Mutations in a minibinder against Blumeria hordei cutinase

The starting design was a helical minibinder of 75 residues that lay against cutinase from Blumeria hordei, mainly through its third and fourth helices. All structures and binding effects described here were computed, and none was measured.

Target sequence: APVTNVNFTSIQVSSMQHIAAINKASFFSPTALPANATENGLTGSCKPIILIFAKGTGENGNVGDGSSPGPAWFSELRNAIGEDKIAVQGVQYEADVFGYLVGGDPEGSQNYLTITNQAVTQCPNSKIVIGGYSQGAQITHNAAQLYSPLVTSRIAAVVLFGDPYTDKPVGQVSPSSVLEICHDGDIICTGSGGPDPHLTYSKNATCAAKFVLDRI

Starting design: MKLSEEELKKYADAIIEAVDNGDNEKAIKHADDFIAQGGSIETKLKLVELFLEHEKETKKNNEFLFLLMVKILKN

Here is the predicted structure of the unmutated complex.
């Protein structure tokens, strides 16, 4: 079971069914993704670095905006190596509470895997960086557990922010290629504390970028 | 302790109002007061349902409210 998540078996069946029904009727599906929170770099030319990223619960677009660590991290990388050296691809999924509670949205996890396989096939000479924030980190783990040895061998670095599965390996990726950023008191990745530390990971963008630069 | 539906709604309204006003410290205080009641998992899930219904009515996802839901469910 996930180290930091609510255990699914500890929740009453009738209440879980009601929560699932509320999510199913939700108006939270965007009709179009906002440009400032959306990255579709795999639709363009291959670049030396492909970065695949999954946003957290409740974030816009496919990579988040505002205080999300994704865009801040991508900005630091682009500043360091040039926009023409990196393609960023967000993982589109319904990032809702139910997905978090079940250990990461299943469809989002499958989308992450599909996008990674596409990157490996489409761009055979690129190095692949993967990451995620909050529930996005859950689905990064879920996808990585299903990577083939070939796909795993292409992963140059993993960066996970506020990761509910902080203590779990990222598939078969070497631990030396994985950076887990979990702030003290972040209820999501430490299992105790509160919400505020979970909202501070954009501050780690420079550290996250350096980790990647050392491995590419 | 078992809370009435009226008492539960008062907690939900206080938390939602604080979140909507951007008063995170007050929102956390209200959530902690609720947690101190020692309610059952069913009571906690009912509170979460009220939060989700609010987000549906306003058509707005709120990451801070999500995090409060997690705090409530884990404590």
């Amino acid at each position: 079971a996930p180290v930091t998540n609510v255990n699914f078996t500890s929740i009453q069946v009738s209440s879980m069914q009601h929560i699932a029904a509320i999510n199913k009727a939700s108006f939270f599906s965007p009709t179009a993704l906002p440009a400032n929170a959306t990255e579709n770099g795999l639709t363009g030319s291959c670049k030396p670095i492909i970065l695949i990223f999954a946003k957290g619960t409740g974030e816009n677009g496919n990579v988040g905006d505002g205080s999300s660590p994704g865009p801040a991290w991508f900005s630091e990388l682009r500043n360091a190596i040039g926009e023409d050296k990196i393609a960023v691809q967000g993982v589109q999924y319904e990032a809702d509470v139910f997905g978090y509670l079940v250990g990461g949205d299943p469809e989002g996890s499958q989308n992450y895997l599909t996008i990674t396989n596409q990157a490996v096939t489409q761009c055979p000479n690129s190095k692949i960086v993967i990451g995620g924030y909050s529930q996005g980190a859950q689905i990064t783990h879920n996808a990585a557990q299903l990577y083939s040895p070939l796909v795993t061998s292409r992963i140059a670095a993993v960066v996970l922010f506020g990761d509910p599965y902080t203590d779990k390996p990222v598939g078969q990726v070497s631990p030396s290629s994985v950076l887990e950023i979990c702030h003290d008191g972040d209820i999501i990745c430490t299992g105790s504390g509160g919400p505020d530390p979970h909202l501070t990971y954009s501050k780690n963008a420079t550290c996250a970028a350096k980790f990647v630069l050392d491995r590419i | 302790m078992k809370l009435s539906e009226e008492e539960l709604k008062k907690y939900a309204d206080a938390i939602i109002e604080a979140v909507d006003n951007g008063d995170n410290e007050k929102a956390i205080k209200h959530a902690d007061d609720f947690i101190a009641q020692g309610g059952s998992i069913e009571t906690k899930l009912k509170l979460v349902e009220l939060f989700l219904e609010h987000e549906k009515e306003t058509k707005k996802n709120n990451e801070f409210l999500f995090l409060l839901m997690v705090k409530i469910l884990k404590n």

On binder helix 4, Phe66 nestled among target Thr57, Val97, Tyr100 and Ile188. Leu67 met target Ile188, Pro195, His198 and Leu199, and Val70 met target Tyr100, Ile187 and Ile188. Binder Glu63 hydrogen-bonded to target Tyr133, close to the like charge of target Glu59. Helix 3 ran along the target from Gln12 to Phe28.

The Leu52Trp+Lys59Asp+Phe66Leu mutant was predicted to bind far more weakly than the start, which remained the working design. No reliable pose emerged. Tryptophan may have crowded target Ile19, or leucine may have underfilled the site of binder Phe66, but neither mutation was tested alone.

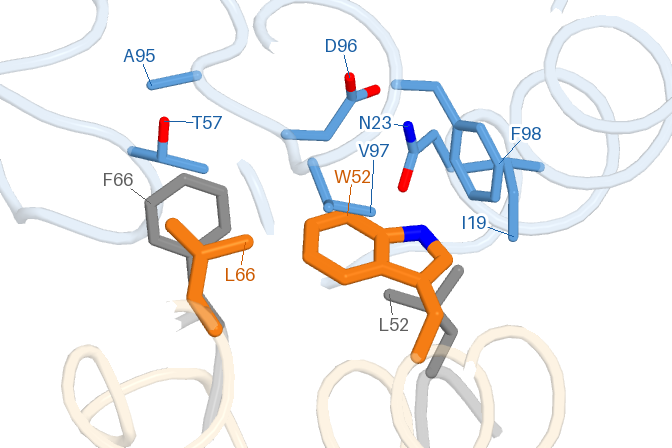
Leu52Trp and Phe66Leu near target Ile19, Thr57 and Val97, with old side chains gray, new ones orange and target residues blue. In every panel, a dashed line is a polar contact in that particular model; a bond that most other predictions lack is treated as absent in the text.

With Asn61Lys, the binder's predicted hold tightened, and this became the working design. The loop residue stayed against target Gly58, left target Phe28 and formed a salt bridge with target Glu94. Pairing opposite charges plausibly helped in this setting, and binder Leu52 also gained contact with target Val97.

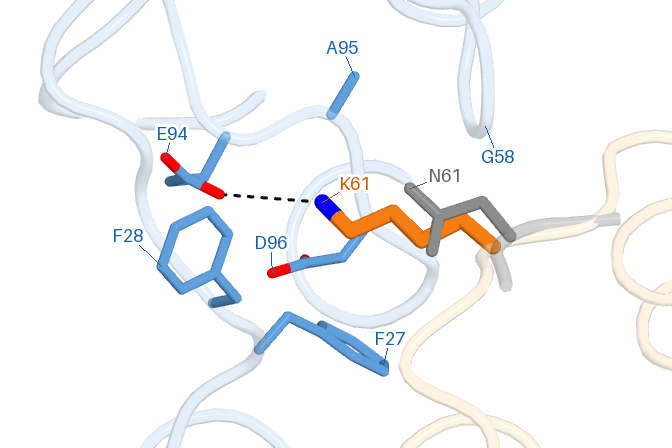
Asn61Lys near target Phe28, Gly58 and Glu94.

In the Ile41Leu mutant, the modelled hold was about unchanged, and the mutation was not kept. Leucine on helix 3 touched target Phe8 as well as Gln12, but the salt bridge from binder Lys61 disappeared, so gains and losses may have cancelled.

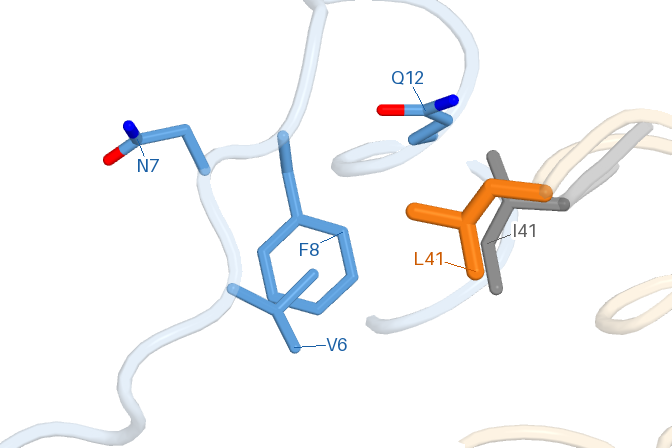
Ile41Leu beside target Phe8 and Gln12.

The Lys74Asn mutant was predicted to associate less readily and was dropped. At the end of helix 4, lysine had rested on target Ile187, which the shorter asparagine only grazed. The long lysine chain may suit that nonpolar neighbour better, although the binder also lost its salt bridge to target Glu94.

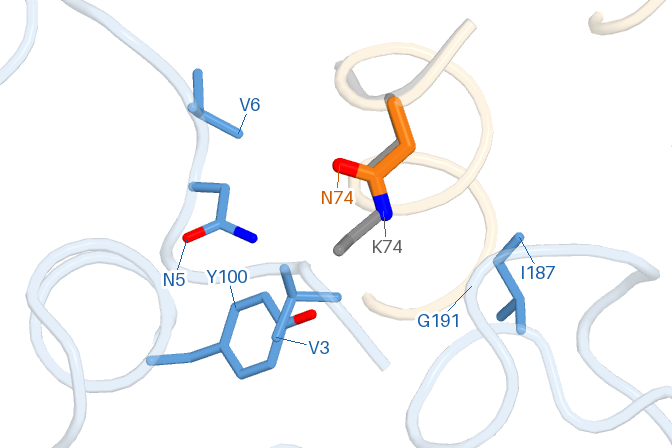
Lys74Asn near target Val3, Val6 and Ile187.

Carrying Val48Ile+Thr58Ile+Phe64Ile, the binder was expected to attach about as firmly, so the working design stood. Neither Ile48 nor Thr58Ile made a lasting target contact. Ile64 kept target Leu199 but lost Pro195, while helix 3 picked up contacts with target Met16, Ser26 and Phe98 that may have compensated.

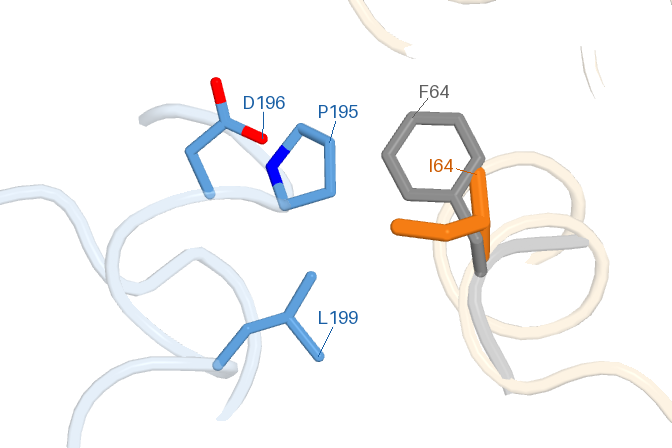
Phe64Ile beside target Pro195, Asp196 and Leu199.

For Glu55Val, computed binding was weaker, and the mutation was discarded. Both side chains reached from helix 3 to target Phe27, so that contact did not explain the decline. Losses elsewhere, at target Glu94, Val97 and Leu199, suggested a shift in how the binder sat.

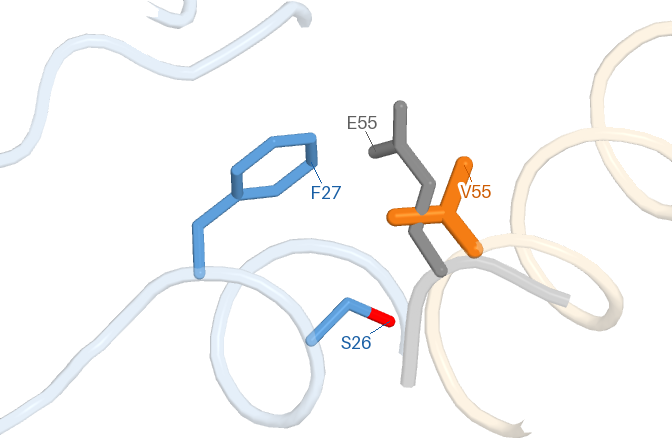
Glu55Val beside target Ser26 and Phe27.

The Lys59Gly+Lys71Tyr+Ile72Val mutant showed stronger predicted binding and became the working design. On helix 4, Tyr71 gave up lysine's hydrogen bond to the backbone of target Gly193, kept Ile187 and lay against Gly194 and Pro195. An aromatic ring suits such a glycine and proline surface. Binder positions 59 and 72 had no lasting target contact, but could have contributed indirectly.

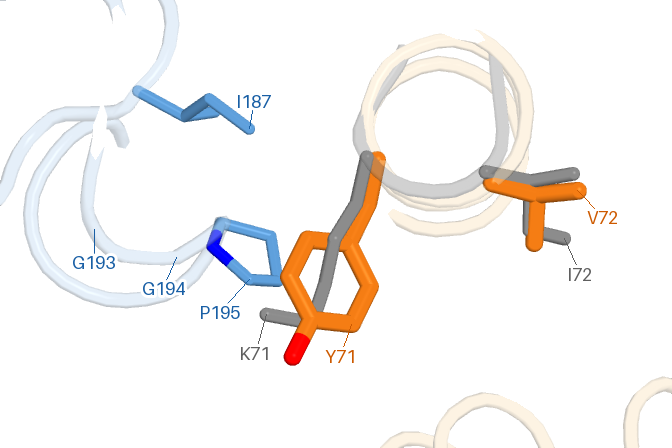
Lys71Tyr and Ile72Val near target Ile187, Gly193, Gly194 and Pro195.

With Asn62Ser present, the predicted grip stayed about level, and asparagine was retained. Neither residue at this loop position engaged the target steadily. The salt bridge from binder Lys61 was lost without evident cost.

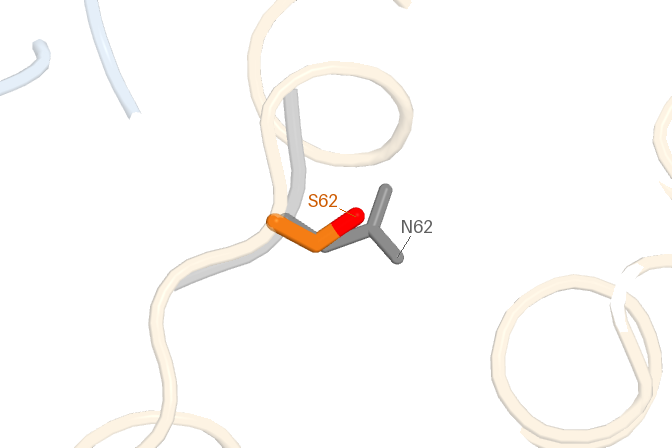
Asn62Ser, with no target residue near enough to draw.

When Ile41Leu was tried on this newer working design, the modelled hold was again about unchanged, and it was left out. Leucine added target Val6 to the existing Phe8 and Gln12 contacts, but the extra nonpolar contact brought no clear benefit.

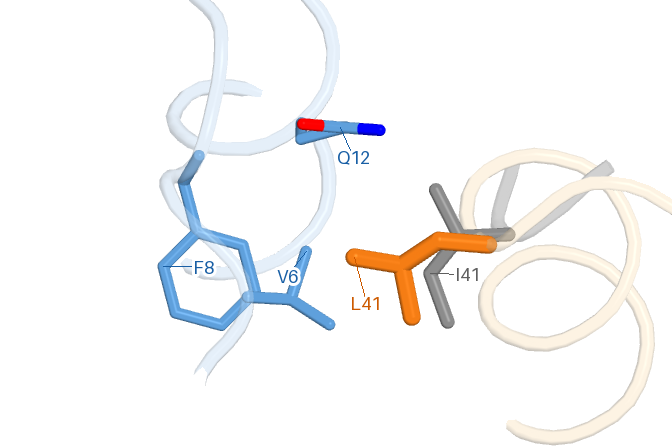
Ile41Leu near target Val6, Phe8 and Gln12.

The reversion Lys61Asn was predicted to associate about as readily as the working design, which kept its lysine. Asparagine traded the salt bridge with target Glu94 for contacts with target Phe28 and Gly58. The earlier advantage of lysine therefore seemed to depend on the surrounding sequence.

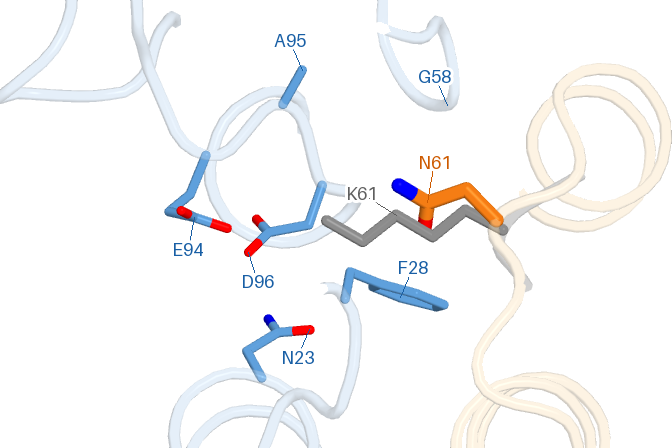
Lys61Asn near target Phe28, Gly58 and Glu94.

Carrying Leu52Thr+Phe66Ile+Leu68Tyr, the binder was expected to attach far less firmly, could not be placed with confidence and was set aside. Leu52 had touched target Ile19 and Val97, Phe66 had filled the site by target Tyr100, and Leu68 had only brushed target Pro195. Replacing binder Leu52 and Phe66 had now gone badly twice, suggesting that at least one supplied important hydrophobic packing.

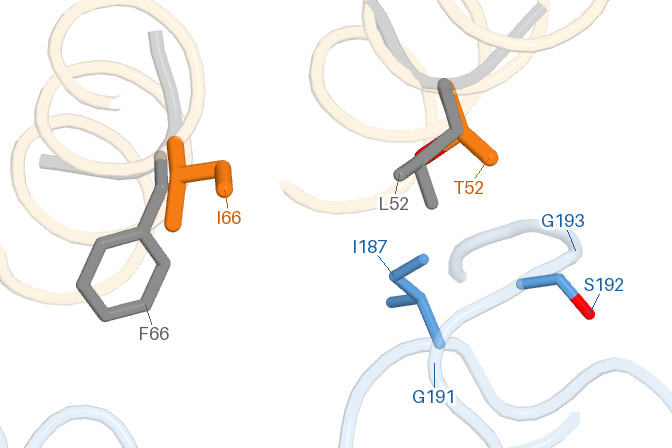
Leu52Thr and Phe66Ile, with the old binder overlaid on the new pose and target Ile187, Gly191, Ser192 and Gly193 drawn.

For Ile41Leu+Val48Ile+Met69Ile, computed binding was on par with the working design, and nothing was carried forward. Ile48 settled onto target Ile19, perhaps offsetting the loss of target Phe8 by Leu41 and the fading contact between the shorter Ile69 and target Val97.

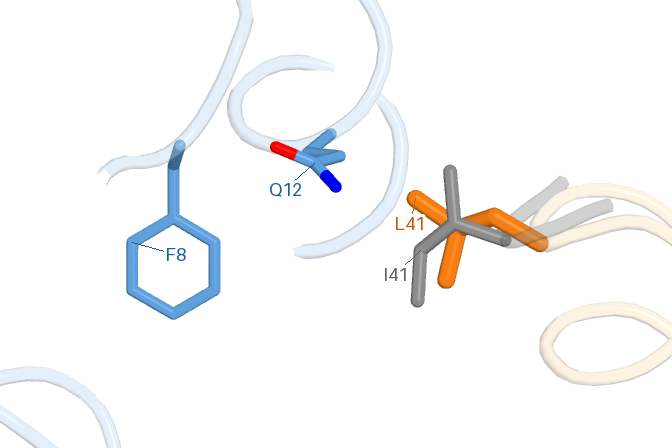
Ile41Leu with target Phe8 and Gln12.

The Ile41Leu+Phe64Ile mutant showed weaker predicted binding and was dropped. Leu41 came away from target Phe8 and Gln12, and Ile64 lost target Pro195 while keeping Leu199. Since Ile41Leu alone had been neutral, removing the ring was the likelier cause, though an earlier combination had tolerated it.

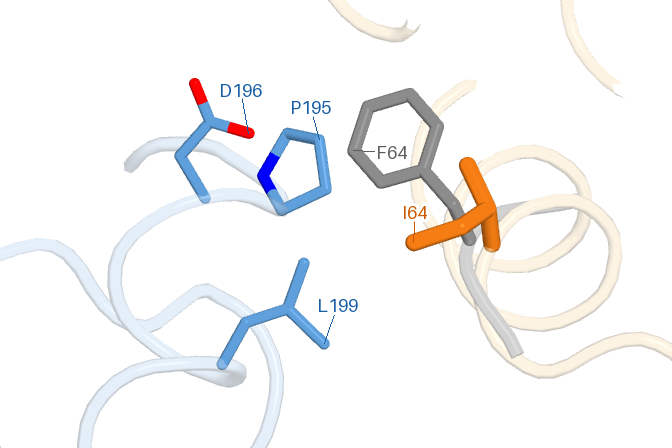
Phe64Ile near target Pro195, Asp196 and Leu199.

With Val70Phe, the predicted hold loosened sharply, and valine stayed. It had fitted against target Tyr100 and Ile188 from helix 4, whereas the mutant had no dependable pose. The site probably lacked room for a phenyl ring.

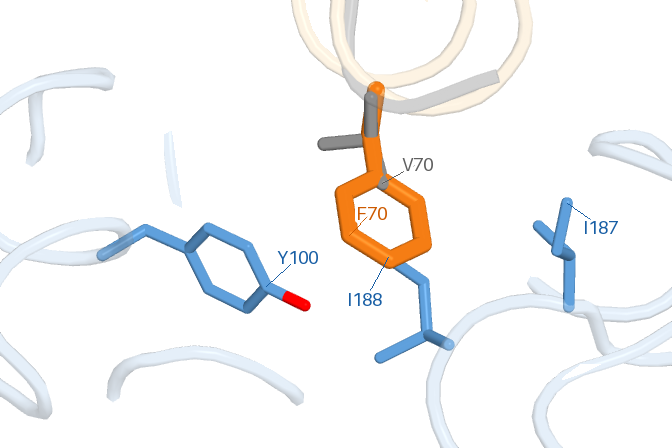
Val70Phe beside target Tyr100, Ile187 and Ile188.

In the Lys26Leu+Lys56Arg mutant, the modelled hold was stronger, and both mutations entered the working design. The contacts did not explain this: position 26 on helix 2 had no steady target partner before or after, and Arg56 on helix 3 lost lysine's contact with target Ser26. An effect on the binder's own helices was possible.

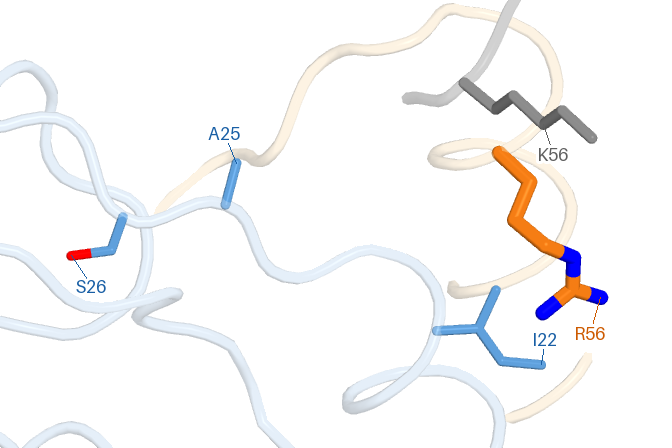
Lys56Arg near target Ile22, Ala25 and Ser26.

The Ile41Leu+Lys74Asn mutant was predicted to associate less readily and was not kept. Position 41 lacked a lasting contact in either form, and Asn74 still touched target Ile187, though binder Ile28 lost target Asp196. This second decline with asparagine suggested that lysine's length or charge mattered beyond simply touching Ile187.

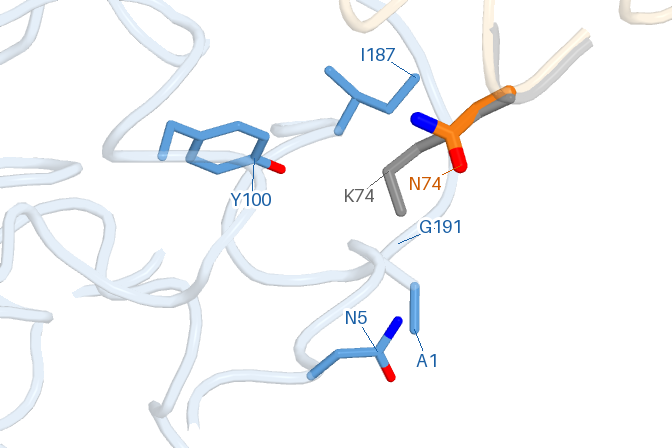
Lys74Asn near target Asn5, Tyr100 and Ile187.

Carrying Glu49Asp+Lys61Asn+Asn75Met, the binder was expected to attach less firmly, and the working design stood. Asp49 on helix 3 gained a hydrogen bond to target His18, and the terminal Met75 merely skimmed target Gly193. Asn61 hydrogen-bonded to the backbone of target Ala95 but gave up the Glu94 salt bridge and packing against Ala95 and Asp96. That trade may have hurt, although the reversion alone had been neutral earlier.

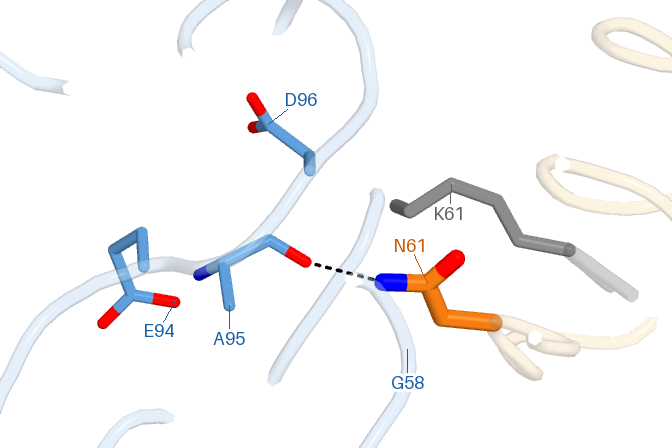
Lys61Asn beside target Glu94, Ala95 and Asp96.

For Glu57Lys, computed binding roughly matched the working design, and glutamate was retained. Neither side chain at this helix 3 position held a target contact, which probably explains why reversing the charge mattered little.

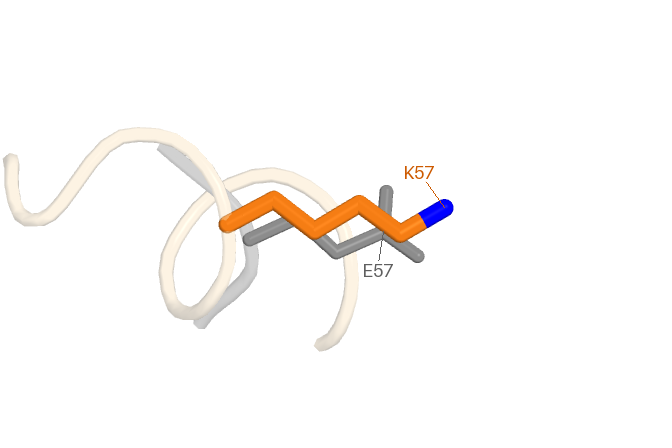
Glu57Lys, with no target residue within drawing range.

The best design overall was Lys26Leu+Lys56Arg+Lys59Gly+Asn61Lys+Lys71Tyr+Ile72Val. It was predicted to bind far better than the start, with moderate confidence in the modelled interface.

Final design: MKLSEEELKKYADAIIEAVDNGDNELAIKHADDFIAQGGSIETKLKLVELFLEHERETGKKNEFLFLLMVYVLKN

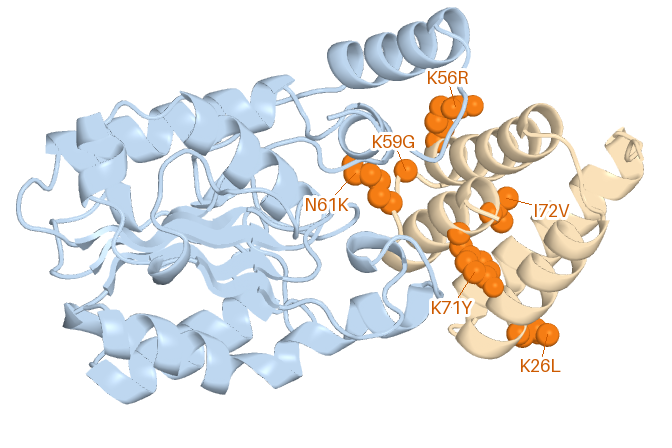
The final complex, with the target pale blue, the binder pale orange and side chains that differ from the start as orange spheres.

The predictions favored a largely hydrophobic face on binder helix 4. Phe66 sat among target Val97, Tyr100 and Ile188, Leu67 lay against target Ile188 and Leu199, and a small nonpolar residue suited position 70. Aromatic rings at 64 and 71 met target Pro195, though the evidence for both came from combined mutations. Leu67 and the hydrogen-bonding Glu63 kept their contacts but were never varied. At the edges, the predictions preferred lysine to asparagine at 74, beside target Ile187, and less consistently at 61, facing target Glu94.

They disfavored a bulky ring at binder position 70, valine at 55, and the combinations that replaced both Leu52 and Phe66. Swapping similar aliphatic side chains at 41 and 48 brought no predicted gain, so the modelled results favored preserving the close fit of helix 4 over adding contacts along helix 3.